# Shaping a minibinder for a DUF177 domain-containing protein

Target, a DUF177 domain-containing protein from Alloprevotella (possibly a single domain of it): MANLENLQIDLKRATAANESFDLSLDDHFFQQLEQEEISGGSIRVKCSIKQFTEDTFQLNFDIAGEVEVLCDRCLDAVRLPVAIRDHCFVSYGEENENLEIKCISPSERIYDLSWDIYELIETSLPIERKHPQGLCNEDMLGRFQIENEE

Starting minibinder, 92 residues: MSRQQIRRKIRELLPDFDAILKILKDKKKDLQKYFEKKYKLNVKNYPFSDILKIVKKTDNKDKQEVVKKFFEYQDELFKIRQKINKLKIQLQ

Co-folded model of the target and the binder:
Amino acid sequence: MANLENLQIDLKRATAANESFDLSLDDHFFQQLEQEEISGGSIRVKCSIKQFTEDTFQLNFDIAGEVEVLCDRCLDAVRLPVAIRDHCFVSYGEENENLEIKCISPSERIYDLSWDIYELIETSLPIERKHPQGLCNEDMLGRFQIENEE
Amino acid sequence: MSRQQIRRKIRELLPDFDAILKILKDKKKDLQKYFEKKYKLNVKNYPFSDILKIVKKTDNKDKQEVVKKFFEYQDELFKIRQKINKLKIQLQ
């Protein structure tokens, strides 16, 4: 609960004050989110906010560290590095043409960064999530084979 | 397709992926508990892949069904991962 409060931002106030955010997120951050893919990690998040249009904010993220996921080959845990410099858009108004944006109600003053951070991390993970060569159990890698003890 | 549109499409697949992964994690825990109790071994000393090799040979019909379902859900997770991988290639 305390970690989510650090990620709740008044976008208009933060932009007017030219605020930026520098956060350290750990296993607790990932375990509090309603998602199953990332079981933990240790990441540093830097976020700055600028106004993109009258009703739209651009959130700029610099995220670095490591996360823990399941190995695609053996389903045991593996830690993967994260290094992301990217952005997303949030709007109180109508969506701008050619942009996919989250639109939030004008009555909602507080915006939660948690899912933006998670989504940037998840989409940045490599296509294959595996241990170094030779560390996985080959039986899990051959799941198209039927193992019959009879 | 724009990078934002690709990320949106990946995000649309995540609920199904997470639901299946949660089922697999629950079955993993079930099989780990069975392994500990039946063989009196510490699960921390064994990767789950080794535990699965041993448990799938069980005479316990209820656990045979759990193992069967585990592999079925693993195949479904793989299919969703393949869809996500195709989309991630387009981000490059």

The target's site is rich in acids, including Glu36, Glu37, Asp72, Asp86, Glu119 and Glu122. Among them lie nonpolar residues such as Leu75, Ile127 and Phe144, and the basic Lys102 and Arg129. The binder meets this surface with three helices.

All structures and binding effects here come from computation rather than measurement, so they may be mistaken. Each candidate is built on and compared with the current lead, initially the starting design.

## Q74F and K88Q

Would you expect Q74F with K88Q to help this binder engage the target?

Prediction: No, engagement seems unaffected. On helix 3, position 74 trades target Arg143 for Leu75 and Leu141, natural partners for a phenyl ring. Gln88 gives up lysine's salt bridge to target Glu122, but also removes a positive charge beside Arg129. Gains and losses may cancel, and neither substitution is kept.

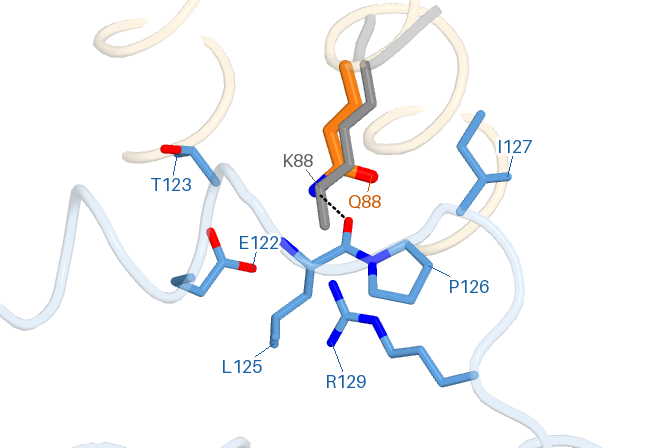
K88Q near target Glu122, Leu125 and Arg129, with the old side chain gray, the new one orange and target residues blue. Throughout, dashed lines are the polar contacts of just the one model drawn; only those that persist from model to model count as bonds in the text.

## F78L

How would you summarise the binding consequence of F78L?

Prediction: Unaltered binding. Phe78 on helix 3 rests against target Arg143 and Phe144, whereas leucine touches Asp72. The aromatic ring appears dispensable, but replacing it brings no advantage, so Phe78 stays.

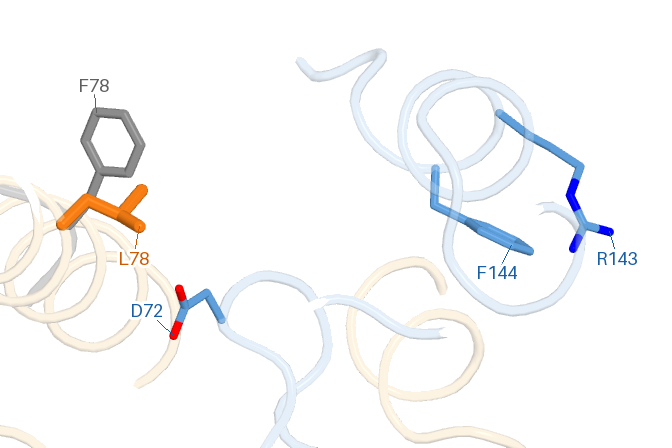
F78L with target Asp72, Arg143 and Phe144.

## D18N

D18N would impair recognition of the target: true or false?

Prediction: False; recognition should stay steady. Both side chains on helix 1 lie against target Gln35 and Glu36, and asparagine adds a hydrogen bond to the Glu36 backbone. Binder Ser49 meanwhile loses its hydrogen bond to target Asn137, perhaps offsetting that gain. The current lead stands.

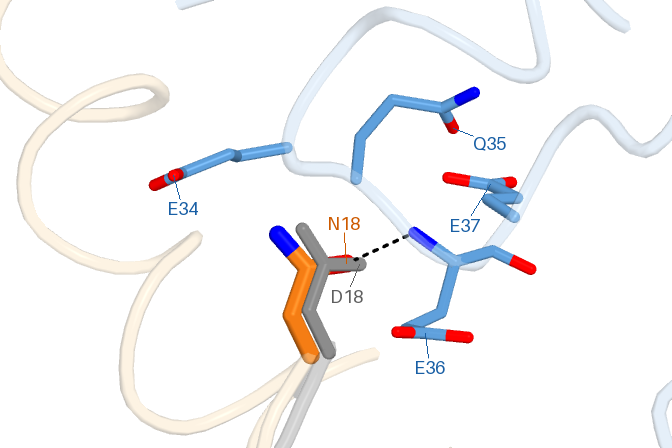
D18N beside target Gln35, Glu36 and Glu37.

## P47Y and K57N

Can you tell whether P47Y with K57N damages the interface?

Prediction: Binding likely holds. Pro47, in a binder loop, only grazes target Asp76, while tyrosine reaches Asn137 and Arg143 to no evident benefit. Position 57 on helix 2 has no lasting contact either way. Both substitutions are left behind.

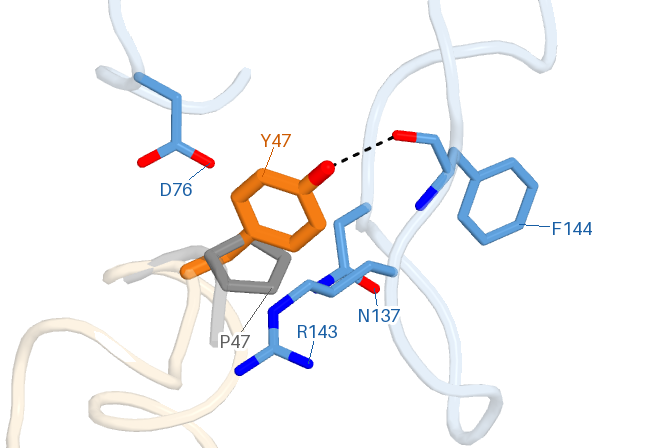
P47Y with target Asp76, Asn137 and Arg143.

## R7K and D18Y

Should R7K with D18Y help the binder engage?

Prediction: No, the pair should greatly hinder engagement. In the current lead, Arg7 forms a salt bridge with target Asp86, and Asp18 sits against the target's Gln35 and Glu36. The candidate cannot be placed reliably, so its contacts are unknown. Lysine may bridge less well, or tyrosine may crowd the loop, but these helix 1 changes cannot be judged separately. Neither is kept.

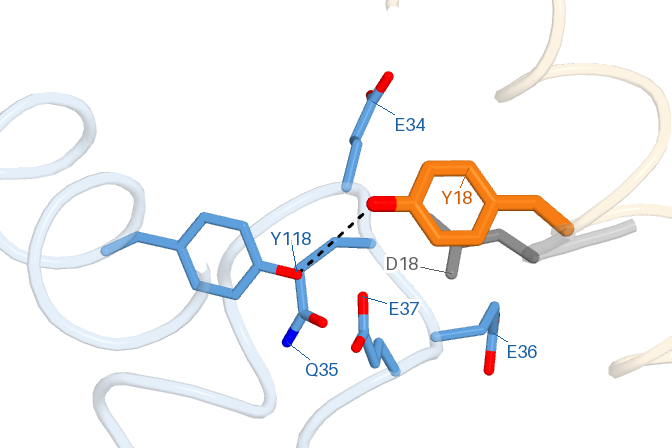
D18Y with target Gln35, Glu36 and Tyr118.

## L91F

What does L91F mean for binding?

Prediction: Essentially no change. Leu91, at the end of helix 3, just brushes target Thr123, and phenylalanine finds no stable partner. The extra bulk seems to go unused, and leucine remains.

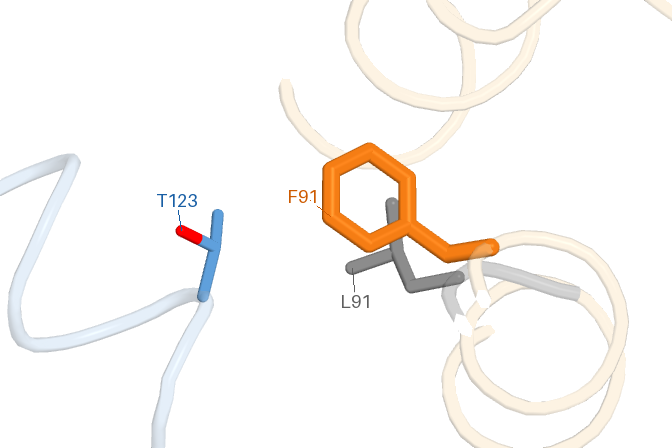
L91F and target Thr123.

## F78R and N85R

Is it true that F78R with N85R would impair recognition?

Prediction: True, recognition would be severely impaired. On helix 3, Phe78 covers target Arg143 and Phe144, and Asn85 meets target Ile127. With the arginines, no dependable bound arrangement emerges. Long, positive side chains plausibly suit neither these nonpolar partners nor Arg143, though neither substitution can be blamed alone. The pair is dropped.

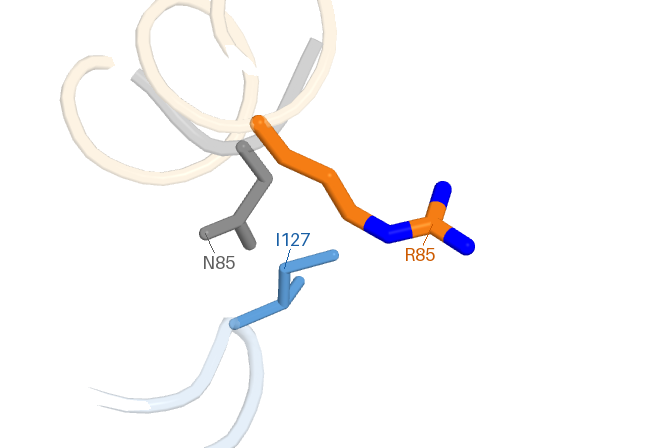
N85R near target Ile127, with the candidate overlaid on the earlier design's pose.

## L14R

Does L14R damage the interface?

Prediction: No, it likely benefits binding greatly. Leu14 on helix 1 hardly reaches target Glu122. Arginine lies against the target's Tyr118 and forms a salt bridge with Glu119, so its length and charge appear well matched to this aromatic, acidic helix. The binder also repositions, bringing its Leu91 onto target Thr123. This candidate becomes the current lead.

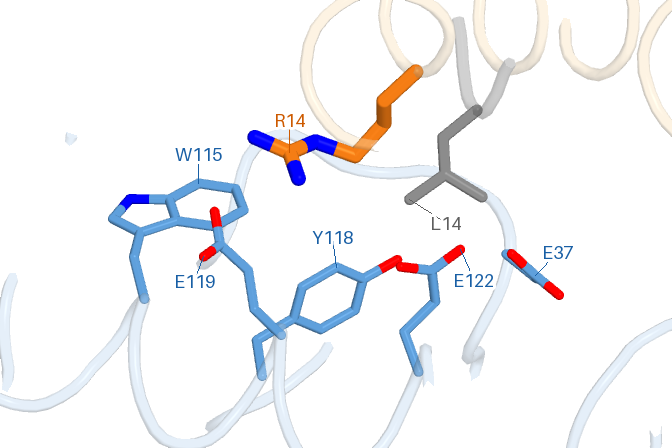
L14R with target Trp115, Tyr118, Glu119 and Glu122.

## S49M

Would you expect S49M to aid engagement?

Prediction: No, engagement looks much the same. In the current lead, Ser49 on helix 2 touches target Leu135, and methionine touches Cys74 instead. This seems an even exchange, and serine stays.

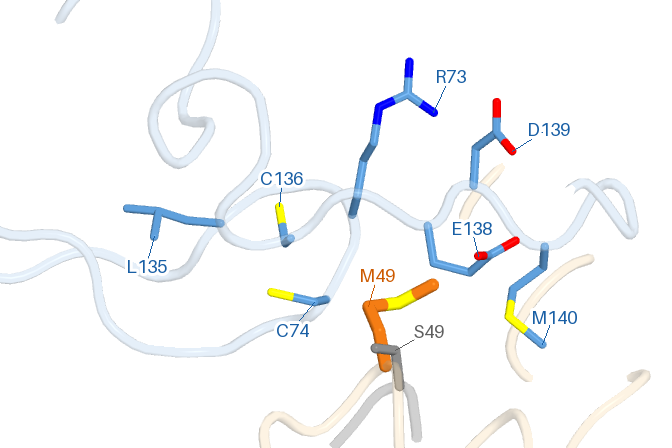
S49M with target Cys74 and Leu135.

## L24R

How would you sum up the effect of L24R on binding?

Prediction: Reduced binding. Leu24 on helix 1 skims target Leu75, while arginine skims Leu70 and finds no salt bridge. The binder shifts, and its Lys88, Ile89 and Leu91 lose contacts with target Glu122, Ile127 and Thr123, respectively. An unpaired charge may disturb how helix 3 is seated. Leu24 is retained.

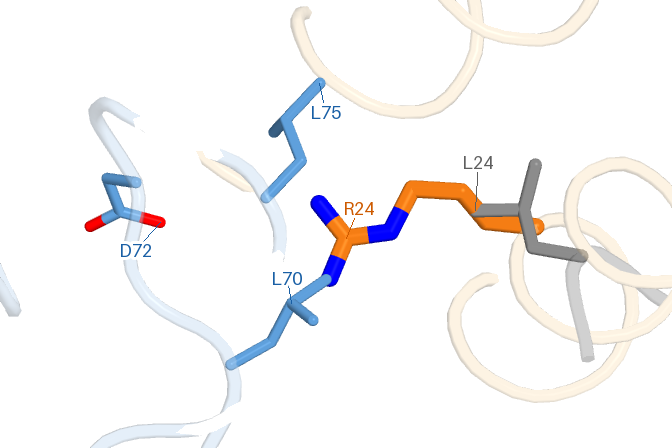
L24R with target Leu70, Asp72 and Leu75.

## S49Y and N85V

S49Y with N85V would impair recognition. True?

Prediction: True, recognition would suffer. Position 49 moves from target Leu135 to Cys74, as it does harmlessly with methionine, and Val85 still meets target Ile127. These local contacts explain little. The cost may come from an overall shift, which breaks the salt bridge from binder Arg3 to target Asp86 and loosens the end of helix 3. Neither substitution goes forward.

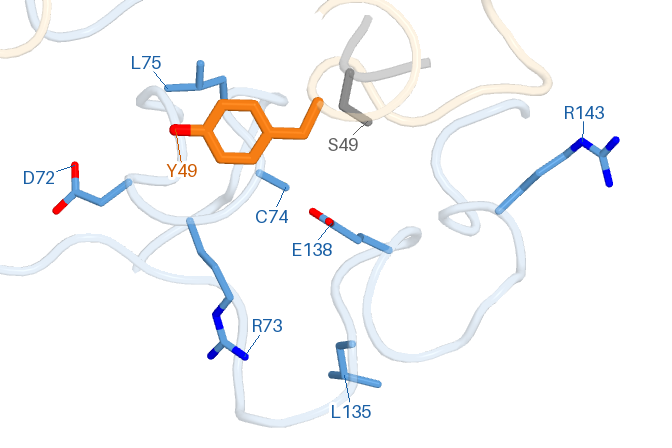
S49Y with target Cys74, Leu75 and Leu135.

## Q4A and R11K

Would you say that Q4A with R11K harms the interface?

Prediction: Yes, binding likely suffers. On helix 1, Ala4 keeps glutamine's contact with target Glu100 and adds Leu99. Lys11 preserves the salt bridge to target Glu119 but sits near the like-charged Lys102. Repulsion might contribute, as might a shift that takes binder Leu91 off target Thr123. The substitutions' separate effects are unknown, and both are set aside.

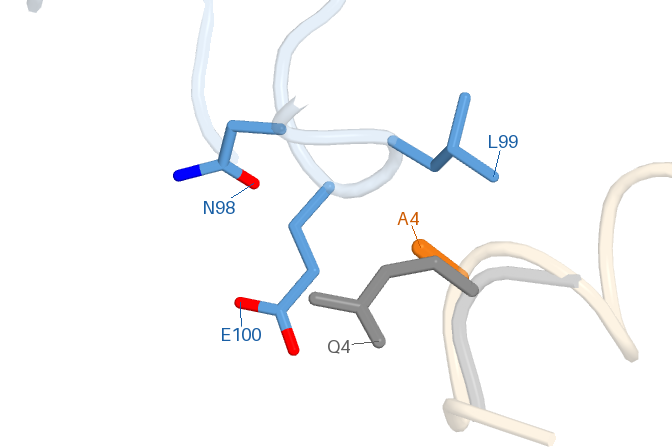
Q4A with target Asn98, Leu99 and Glu100.

## Q74H

Is Q74H likely to help the binder engage?

Prediction: No, engagement seems unchanged. Gln74 on helix 3 now hydrogen-bonds to the backbone of target Arg73, and histidine bonds to that of neighbouring Asp72. One polar contact apparently stands in for another, although binder Lys28 loses its salt bridge to target Asp76. Gln74 stays.

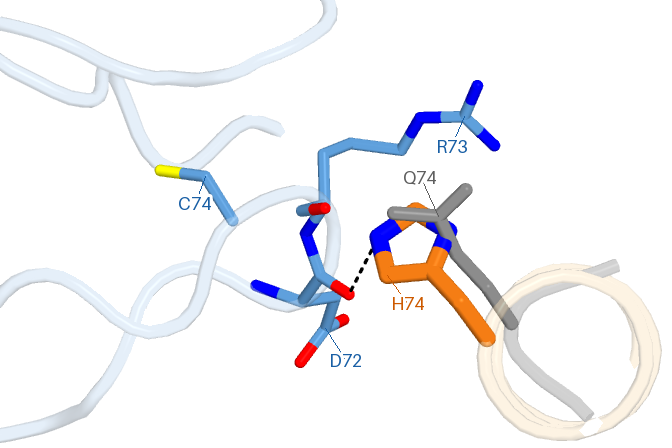
Q74H with target Asp72, Arg73 and Cys74.

## D18N and K25Y

What is the binding consequence of D18N with K25Y?

Prediction: Weaker binding. Asn18 keeps the contacts that aspartate makes in the current lead. Lys25, further along helix 1, holds target Glu36 through a salt bridge and a backbone hydrogen bond, whereas tyrosine scarcely reaches it, and the binder shifts. Because D18N alone is neutral on the starting design, K25Y is the likelier cause. Neither is adopted.

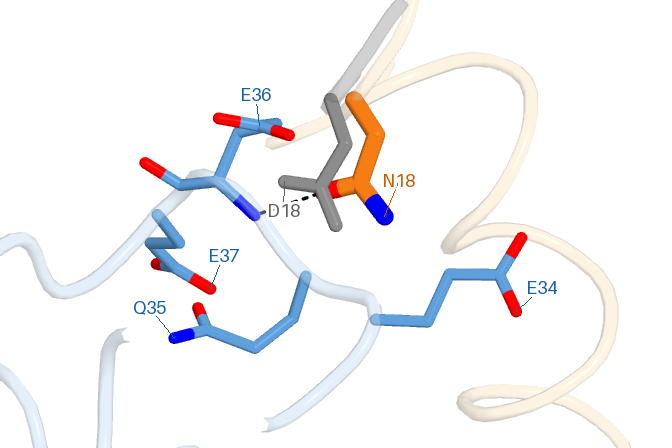
D18N alongside target Glu34, Gln35, Glu36 and Glu37.

## Q4E and K88I

True or false: would Q4E with K88I impair recognition?

Prediction: False; recognition would improve. Position 4 extends its contact from target Glu100 to Ile101 and Lys102, whose positive charge may welcome glutamate. Ile88 stays against target Thr123, giving up lysine's hydrogen bond to the Glu122 backbone but removing the like charge near Arg129.

As the binder resettles, its Gln5 and Arg8 gain hydrogen bonds to the backbones of target Asn98 and Leu99. The credit belongs to the pair, and both substitutions join L14R in the current lead.

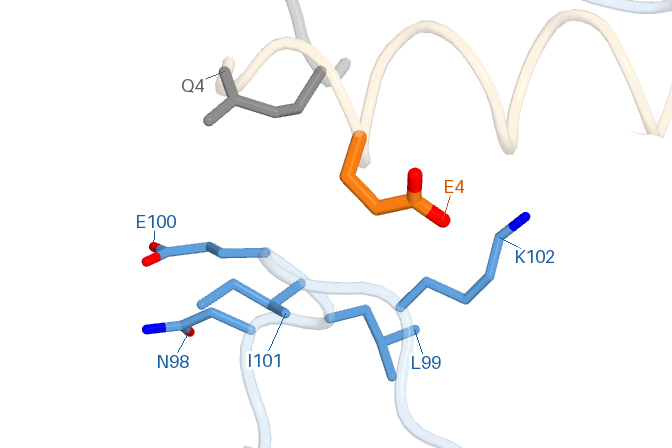
Q4E with target Glu100, Ile101 and Lys102.

## K56S

Can you say whether K56S damages the interface?

Prediction: Binding is expected to hold. Neither lysine nor serine at this helix 2 position keeps in touch with the target, which probably explains the indifference. The current lead is unchanged.

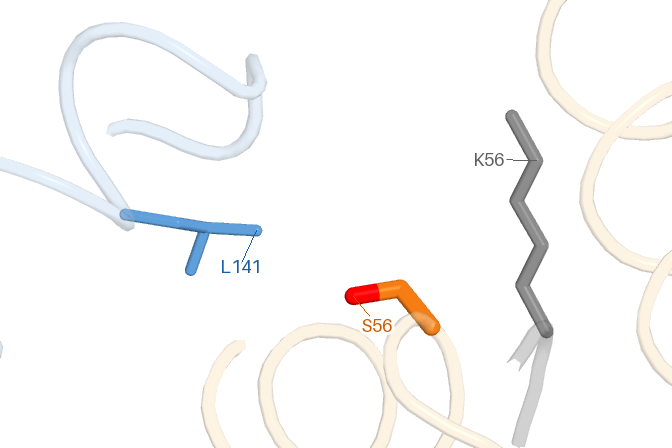
K56S and target Leu141.

## The design with Q4E, L14R and K88I

The best design overall carries Q4E, L14R and K88I. It is predicted to bind far better than the start, with a confidently modelled interface.

Final sequence: MSREQIRRKIRELRPDFDAILKILKDKKKDLQKYFEKKYKLNVKNYPFSDILKIVKKTDNKDKQEVVKKFFEYQDELFKIRQKINKLIIQLQ

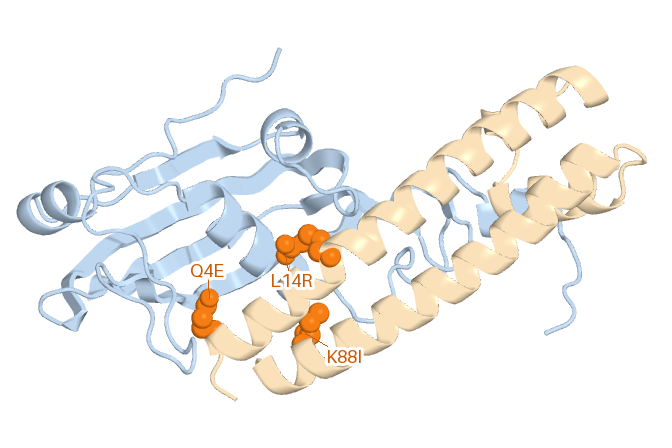
The whole final complex, with the target pale blue, the binder pale orange and the side chains changed by Q4E, L14R and K88I as orange spheres.

## What this target wants from a binder

The predictions favor positive side chains on helix 1 wherever they reach a target acid. The clearest case is binder Arg14, which in the final model bridges to target Glu119 and Glu122 while lying against Trp115 and Tyr118. Binder Arg3 and Arg7 pair with target Asp86, and binder Arg8, Arg11, Lys25 and Lys28 pair with target Glu95, Glu119, Glu36 and Asp76, respectively.

On helix 3, Arg81 bridges to target Glu37 and Asp72, and the small, polar Asn85 bonds to the backbone of target Ile127. Binder Phe48 and Phe70 give nonpolar cover to target Leu75. Near the chain ends, acidic Glu4 and nonpolar Ile88 are favored together.

The predictions discourage adding arginine beside nonpolar target residues, as in L24R or F78R with N85R, and they suggest preserving the Lys25 salt bridge. They also disfavor R7K with D18Y, Q4A with R11K, and S49Y with N85V, each as a pair. A side chain can keep a local contact and still accompany a poorer fit, so judge each substitution by how the whole binder sits.